The target was a ferric uptake regulation protein from an uncultured marine bacterium, or possibly a single domain of that protein. Its binding site combined a largely hydrophobic helix face, neighbouring strands and the loops around them.

Target sequence: MVAYRALDFLINLGLVHRLNSLNAFVACMAVGEDHTAQFLICRQCKNVGELNSNRVSERIEKDAVEAGFQVDQQLVEIIGICYECAESG

Starting 70-residue minibinder: LRLRMKGPLKPITAKQAAYRIIMVEELHKMFYDMGQYQYLPGLDRDLRALRKAVKRNEPVKVPQIIVPLN

All structures and binding effects here were computed, and none has been checked by experiment.

At the start, the binder's first helix lay against target A3, A6, F9, L10, L15 and V31. Its third strand ran alongside a target strand, with binder I65, V67 and the loop residue L69 making backbone hydrogen bonds to target A27, F25 and N23, respectively. Every substitution below was made in the binder.

## Trial 1: L1I, Q16W, Y19E

With L1I, Q16W and Y19E, the design ranked worse than the start. In the binder's first helix, Q16 had hydrogen-bonded to the target's M29 backbone, and Y19 had rested against target L15 and V31. The variant could not be placed reliably, though a charged glutamate plausibly suited those hydrophobic neighbours poorly. The start remained the running best.

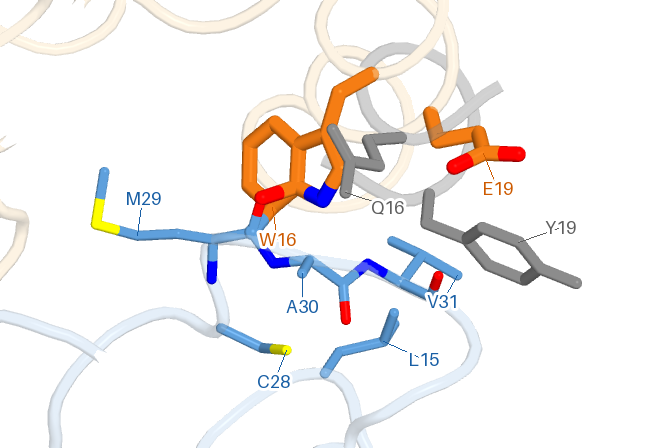
Q16W and Y19E near target L15, M29 and V31, with old side chains gray, new ones orange and target residues blue. These views use one predicted model apiece and draw its polar contacts as dashes; a bond that most other predictions lack is treated as absent in the text.

## Trial 2: R4L, P8Q, V62L

Predicted binding was essentially unchanged by R4L, P8Q and V62L, and they were not kept. Binder loop residues R4 and P8 had grazed target N47, while V62, on the binder's second strand, had grazed target M29. None of the replacements made steady contact, suggesting that these light touches mattered little at this stage.

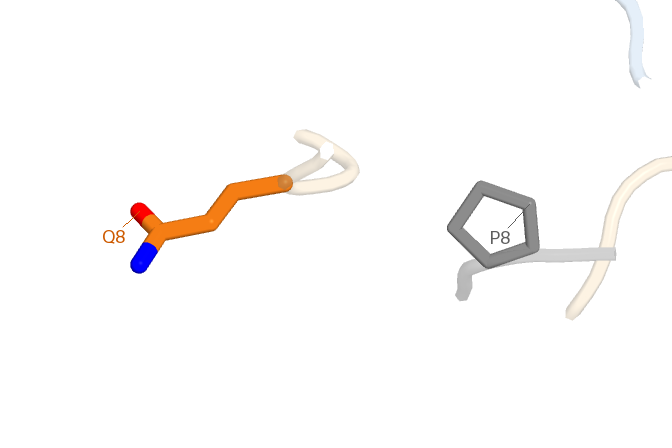
P8Q, with the old binder laid onto the new pose and no target residue close enough to draw.

## Trial 3: E26D, L69K

E26D and L69K had a negative predicted effect and were dropped. Binder E26 had leaned from the first helix onto target F9 and L10, and binder L69 had lain against target N23 and F25. Aspartate shortens the reach and lysine adds charge beside an aromatic ring, so either could have hurt, but the new pose was uncertain.

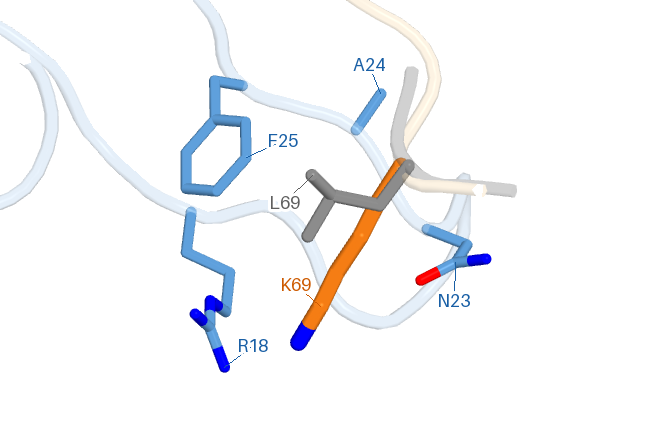
L69K beside target R18, N23, A24 and F25.

## Trial 4: Q16A, Q64F, L69S

The combination of Q16A, Q64F and L69S was predicted to bind worse and was discarded. On the binder's third strand, Q64 had touched target V26 and hydrogen-bonded to the target's V48 backbone. No dependable pose emerged. Losing the hydrogen-bonding groups of both glutamines, or the leucine's hydrophobic surface, might have been responsible.

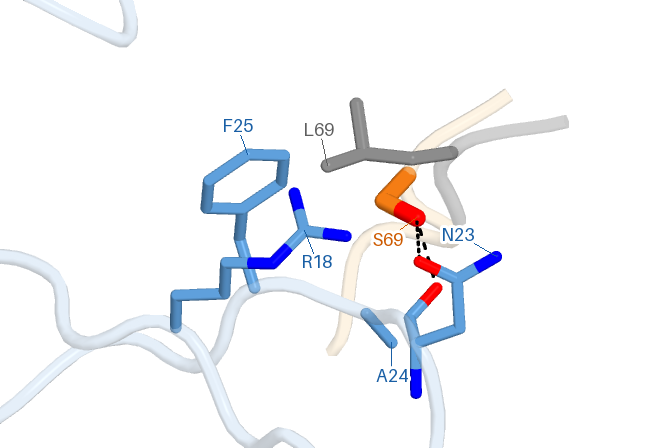
L69S with target R18, N23, A24 and F25.

## Trial 5: G7S, R20L, I65L

G7S, R20L and I65L reduced predicted binding, leaving the start in place. Binder G7 and R20 had only brushed the target, whereas binder I65 had paired with the backbone of target A27. Leucine favors strands less than isoleucine does, which may have weakened that pairing, although the variant's position was unresolved.

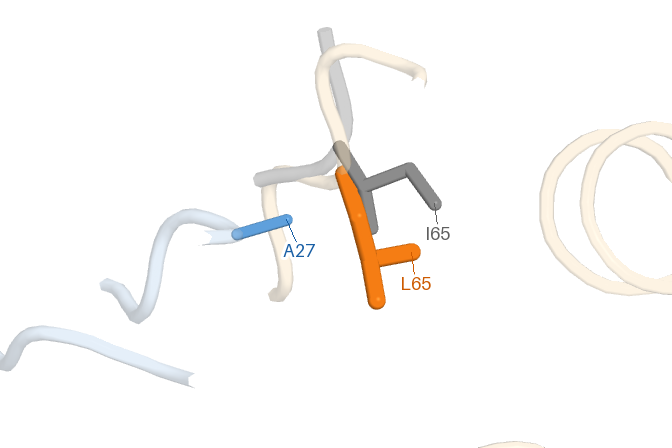
I65L next to target A27.

## Trial 6: Q64R, V67N

The design carrying Q64R and V67N ranked worse and was set aside. Both sat on the binder's third strand, where V67 had shared a backbone hydrogen bond with target F25. Asparagine is a poorer strand former, and arginine adds length and charge, but without a trustworthy pose neither explanation could be confirmed.

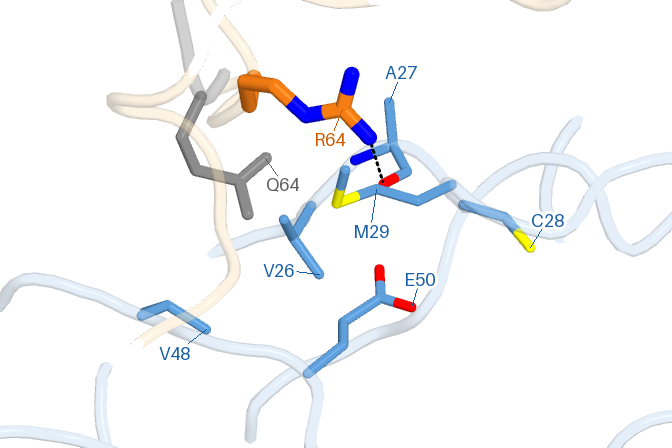
Q64R among target V26, A27, M29, V48 and E50.

## Trial 7: Q16N, Y19F

Q16N and Y19F greatly improved predicted binding, giving a new running best. Binder N16 traded glutamine's hydrogen bond to the target M29 backbone for one to the target V31 backbone, and also nestled against target A30. Binder F19 kept tyrosine's contacts with target L15 and V31.

The shorter amide may have fitted this target loop better, while a ring without a hydroxyl may have suited the hydrophobic patch. Because the substitutions arrived together, neither could take the credit alone.

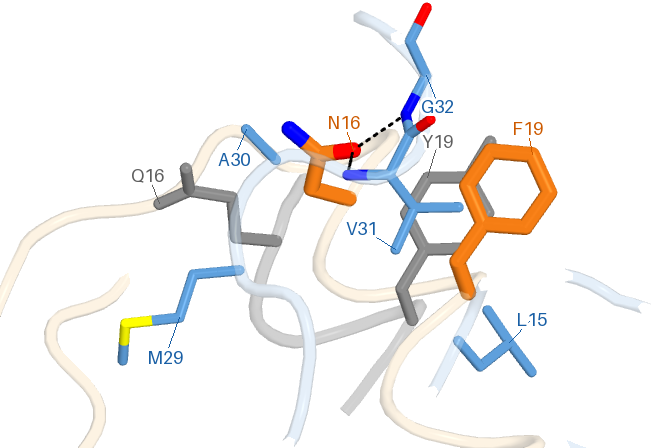
Q16N and Y19F beside target L15, M29, A30 and V31.

## Trial 8: N16H, Q64F

N16H with Q64F ranked far worse than the new running best and was rejected. Binder N16 had held the target's V31 backbone, while binder Q64 only skimmed target V26, A27 and M29 at this point. The variant had no reliable placement. Rigid rings may have been poor stand-ins for the amides at either position.

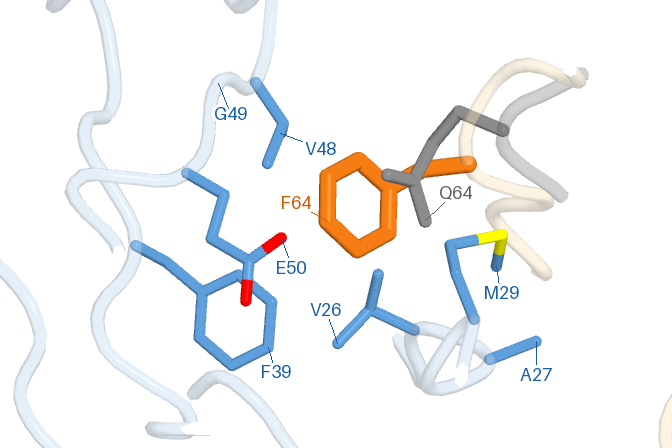
Q64F near target V26, A27, M29 and V48.

## Trial 9: P63R, I66V, L69P

The modelled interface improved with P63R, I66V and L69P, and all three were carried forward. Binder R63 made no steady contact where proline had grazed target M29, and binder V66 preserved the contact with target V48. Binder P69, lacking a backbone NH, lost the hydrogen bond to target N23 and sat against target N23 and A24 instead of N23 and F25.

Elsewhere, binder R4 gained a hydrogen bond to the target's C45 backbone, and binder Q64 settled against target M29. These gains may have outweighed the lost bond, so the result did not show that proline itself helped.

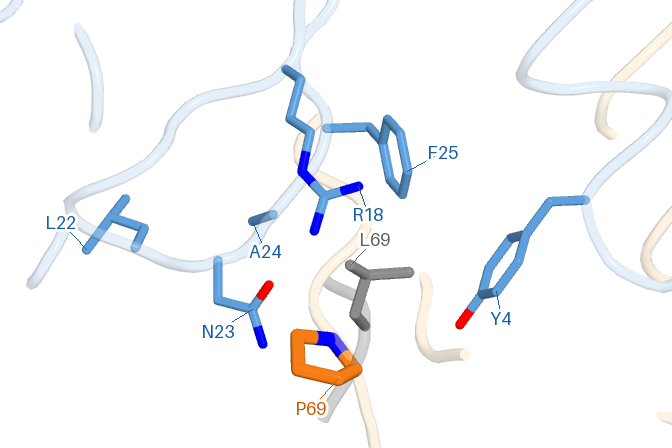
L69P near target R18, N23, A24 and F25.

## Trial 10: R4M, M23F, L40I

The predicted effect of R4M, M23F and L40I was negative, so none was retained. Binder M4 lost arginine's hydrogen bonds to target C45, K46 and N47, while binder position 40 had no steady contact before or after. In the binder's first helix, F23 kept methionine's contacts with target L10, V16 and A27 but lost L15. Binder E26, L27 and M30 also lost contacts with the target helix, suggesting that the bulky ring wedged the helices apart.

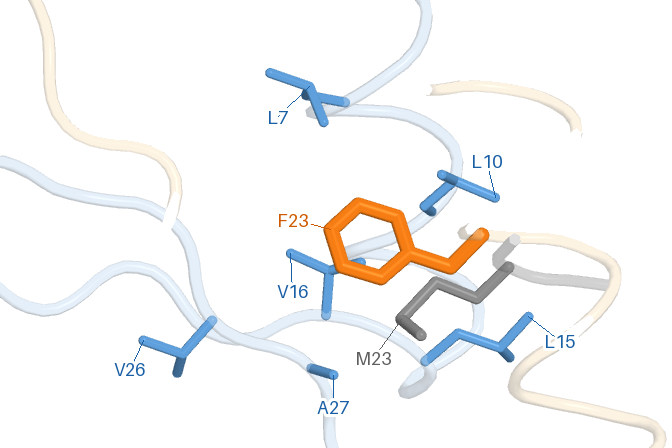
M23F among target L10, L15, V16 and A27.

## Trial 11: L27F, V62A

L27F and V62A sharply reduced predicted binding and were dropped. Binder L27, in the first helix, had rested on target L10, and binder V62 had lightly touched target M29. Crowding between the helices was a possible cause, though the pose was too uncertain to tell.

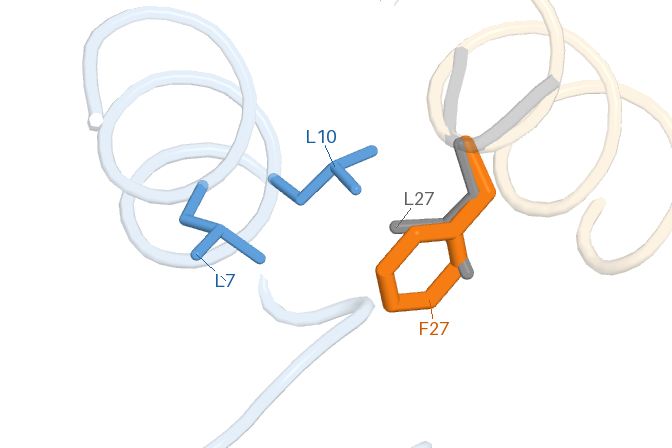
L27F near target L7 and L10, with the variant laid onto the earlier design's pose.

## Trial 12: N16Q, M23F, Q64M

The modelled interface deteriorated greatly under N16Q, M23F and Q64M, and the running best stood. Binder Q16 merely brushed the target loop, losing asparagine's bond to V31. Binder M64 still touched target M29 and V48, but gave up glutamine's contact with target V26 and its hydrogen bond to the A27 backbone.

Binder F23 again missed target L15, and binder L27 again lost target L10. Both crowding and missing hydrogen bonds may have contributed.

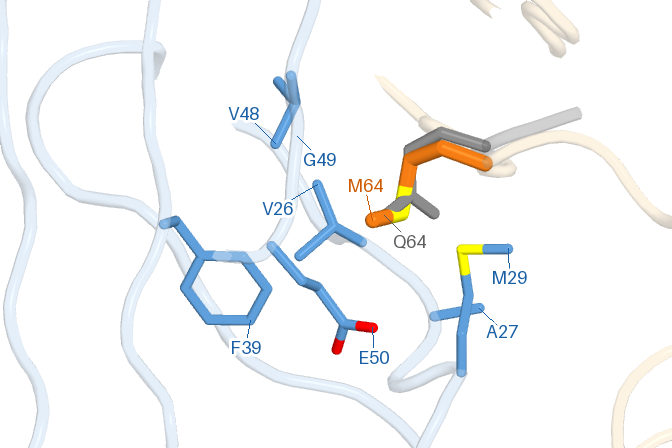
Q64M beside target V26, A27, M29 and V48.

## Trial 13: L1I, F19V, E26S

A variant with L1I, F19V and E26S was predicted to bind worse and was not adopted. Binder position 1 stayed marginal, and binder V19 still reached target L15 and V31. Binder S26 kept target L10 but lost A6 and F9, suggesting that glutamate's longer carbon chain had supplied useful packing. Binder R4 also lost its bond to target C45, and new contacts from binder V62 and I65 apparently did not compensate.

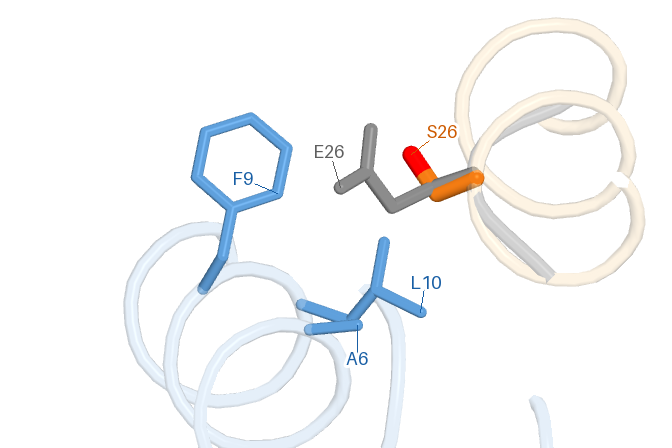
E26S facing target A6, F9 and L10.

## Trial 14: Q64L, I65A

Q64L and I65A together ranked far worse and were discarded. Binder Q64 and I65 had both hydrogen-bonded to the backbone of target A27. Leucine has no side-chain amide and alanine favors strands less than isoleucine, so this anchor may have loosened, but no clear pose was available to show it.

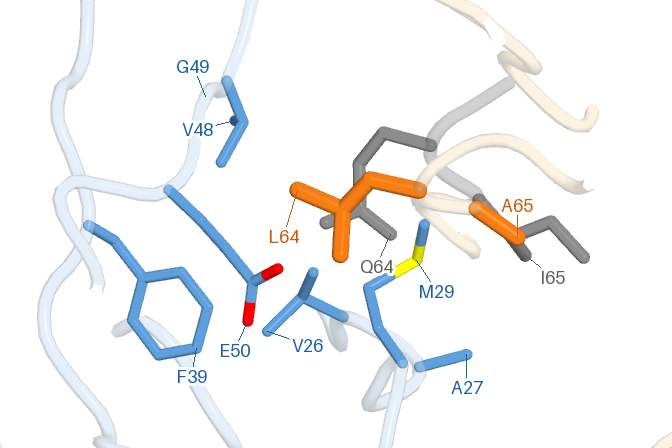
Q64L and I65A with target V26, A27, M29 and V48.

## Trial 15: R20A, I65L

Predicted binding was much reduced by R20A and I65L, and neither was kept. Binder R20, in the first helix, had only skimmed target A27 and M29, and leucine could in principle have kept binder I65's backbone bond. The variant could not be positioned with confidence, and the earlier contacts did not explain so large a drop.

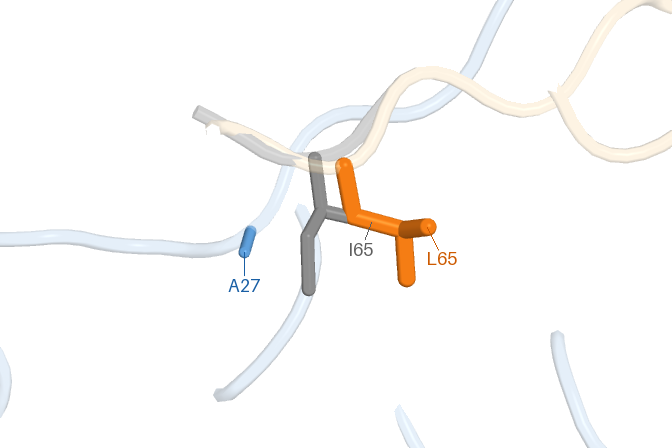
I65L alongside target A27.

## Trial 16: N16H, Q64K, V66A

N16H, Q64K and V66A had a strongly negative predicted effect, leaving the running best as it was. They replaced the amides that had bonded to the target backbone at V31 and A27, and trimmed the valine lying against target V48. With the new arrangement undetermined, any of the three could have contributed.

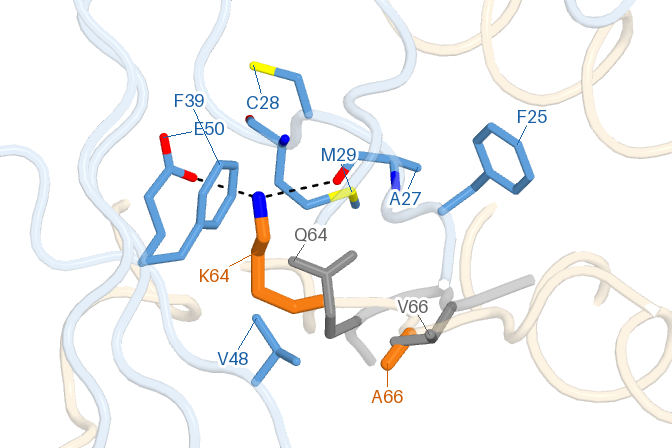
Q64K and V66A near target F25, A27, M29 and V48.

## Trial 17: R20E, E26G

With R20E and E26G, the design was predicted to bind far worse and was rejected. Glycine removed the binder side chain that had covered target A6, F9 and L10, and it also tends to destabilize helices. R20E reversed a charge at the edge of the interface. Either might have mattered, as no convincing pose was found.

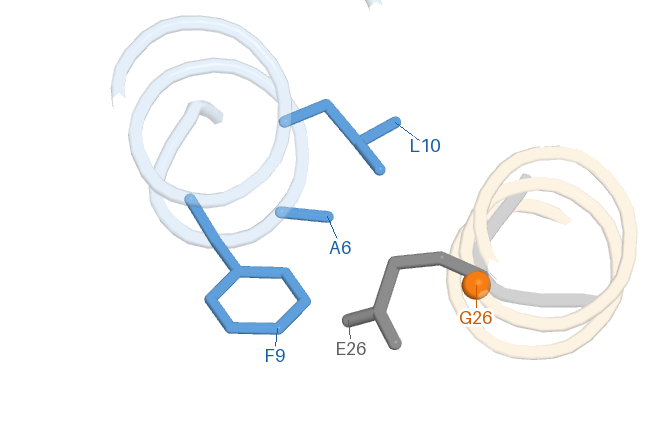
E26G near target A6, F9 and L10, with the variant laid onto the earlier design's pose.

## Trial 18: M23A, P69L

M23A and P69L improved predicted binding, and both entered the running best. Binder A23 retained only target L10 from methionine's contacts. Binder L69 recovered the backbone hydrogen bond with target N23 and lay against target R18, N23 and F25.

Binder N16 and V62 also gained contact with target M29, and binder I65 with target A27, although binder E26 lost target A6. The small alanine may have let the binder settle closer, or the restored leucine may have driven the gain.

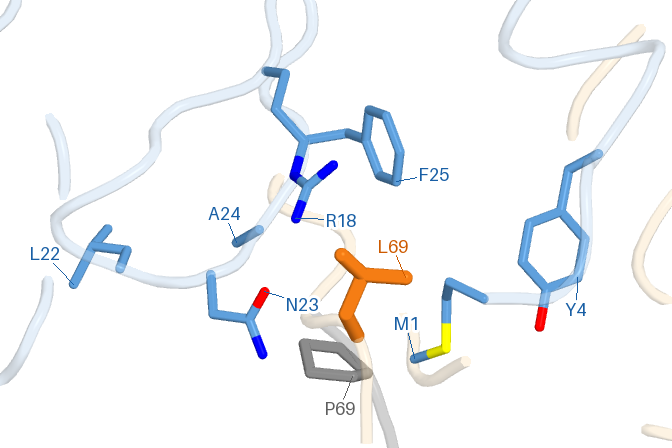
P69L beside target R18, N23, A24 and F25.

## What the target wants from a binder

The design from trial 18 was the overall best and ranked far better than the start. It carried Q16N, Y19F, M23A, P63R and I66V, with position 69 back at leucine.

Final sequence: LRLRMKGPLKPITAKNAAFRIIAVEELHKMFYDMGQYQYLPGLDRDLRALRKAVKRNEPVKVRQIVVPLN

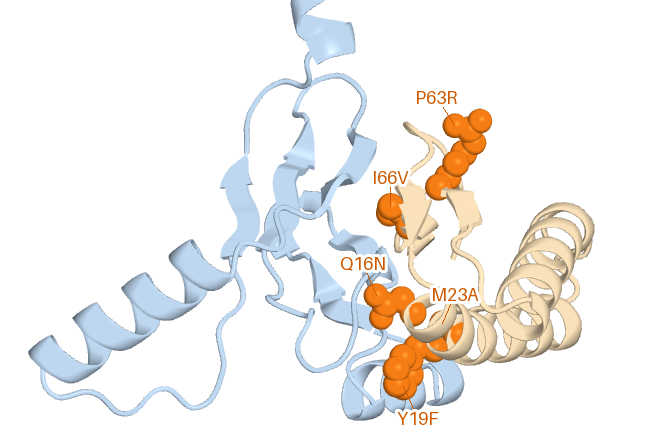
The whole final complex, with the target pale blue, the binder pale orange and side chains that differ from the start as orange spheres.

The predictions favored a binder that held this target with both a helix and a strand, although no substitution was tested alone. On the binder's helix, they favored asparagine at 16 to bond with the target's V31 backbone, and phenylalanine at 19 to cover target L15 and V31. Alanine sufficed at binder position 23, while the longer E26 and aliphatic L27 met the target helix around L10.

Along the binder's strand, the preferred pattern was glutamine at 64, bonding to target A27 and E50, followed by beta-branched hydrophobic residues at 65 to 67. Binder L69 extended the backbone pairing to target N23, and binder R4 added bonds to the target backbone at C45 and K46.

The predictions disfavored combinations that put aromatic bulk at binder positions 16, 23 or 27, placed glutamate or valine at 19, shortened E26, or put lysine or serine at 69. Every variant that replaced binder R20, Q64 or I65 also ranked worse, though R20's light contacts offered no clear reason.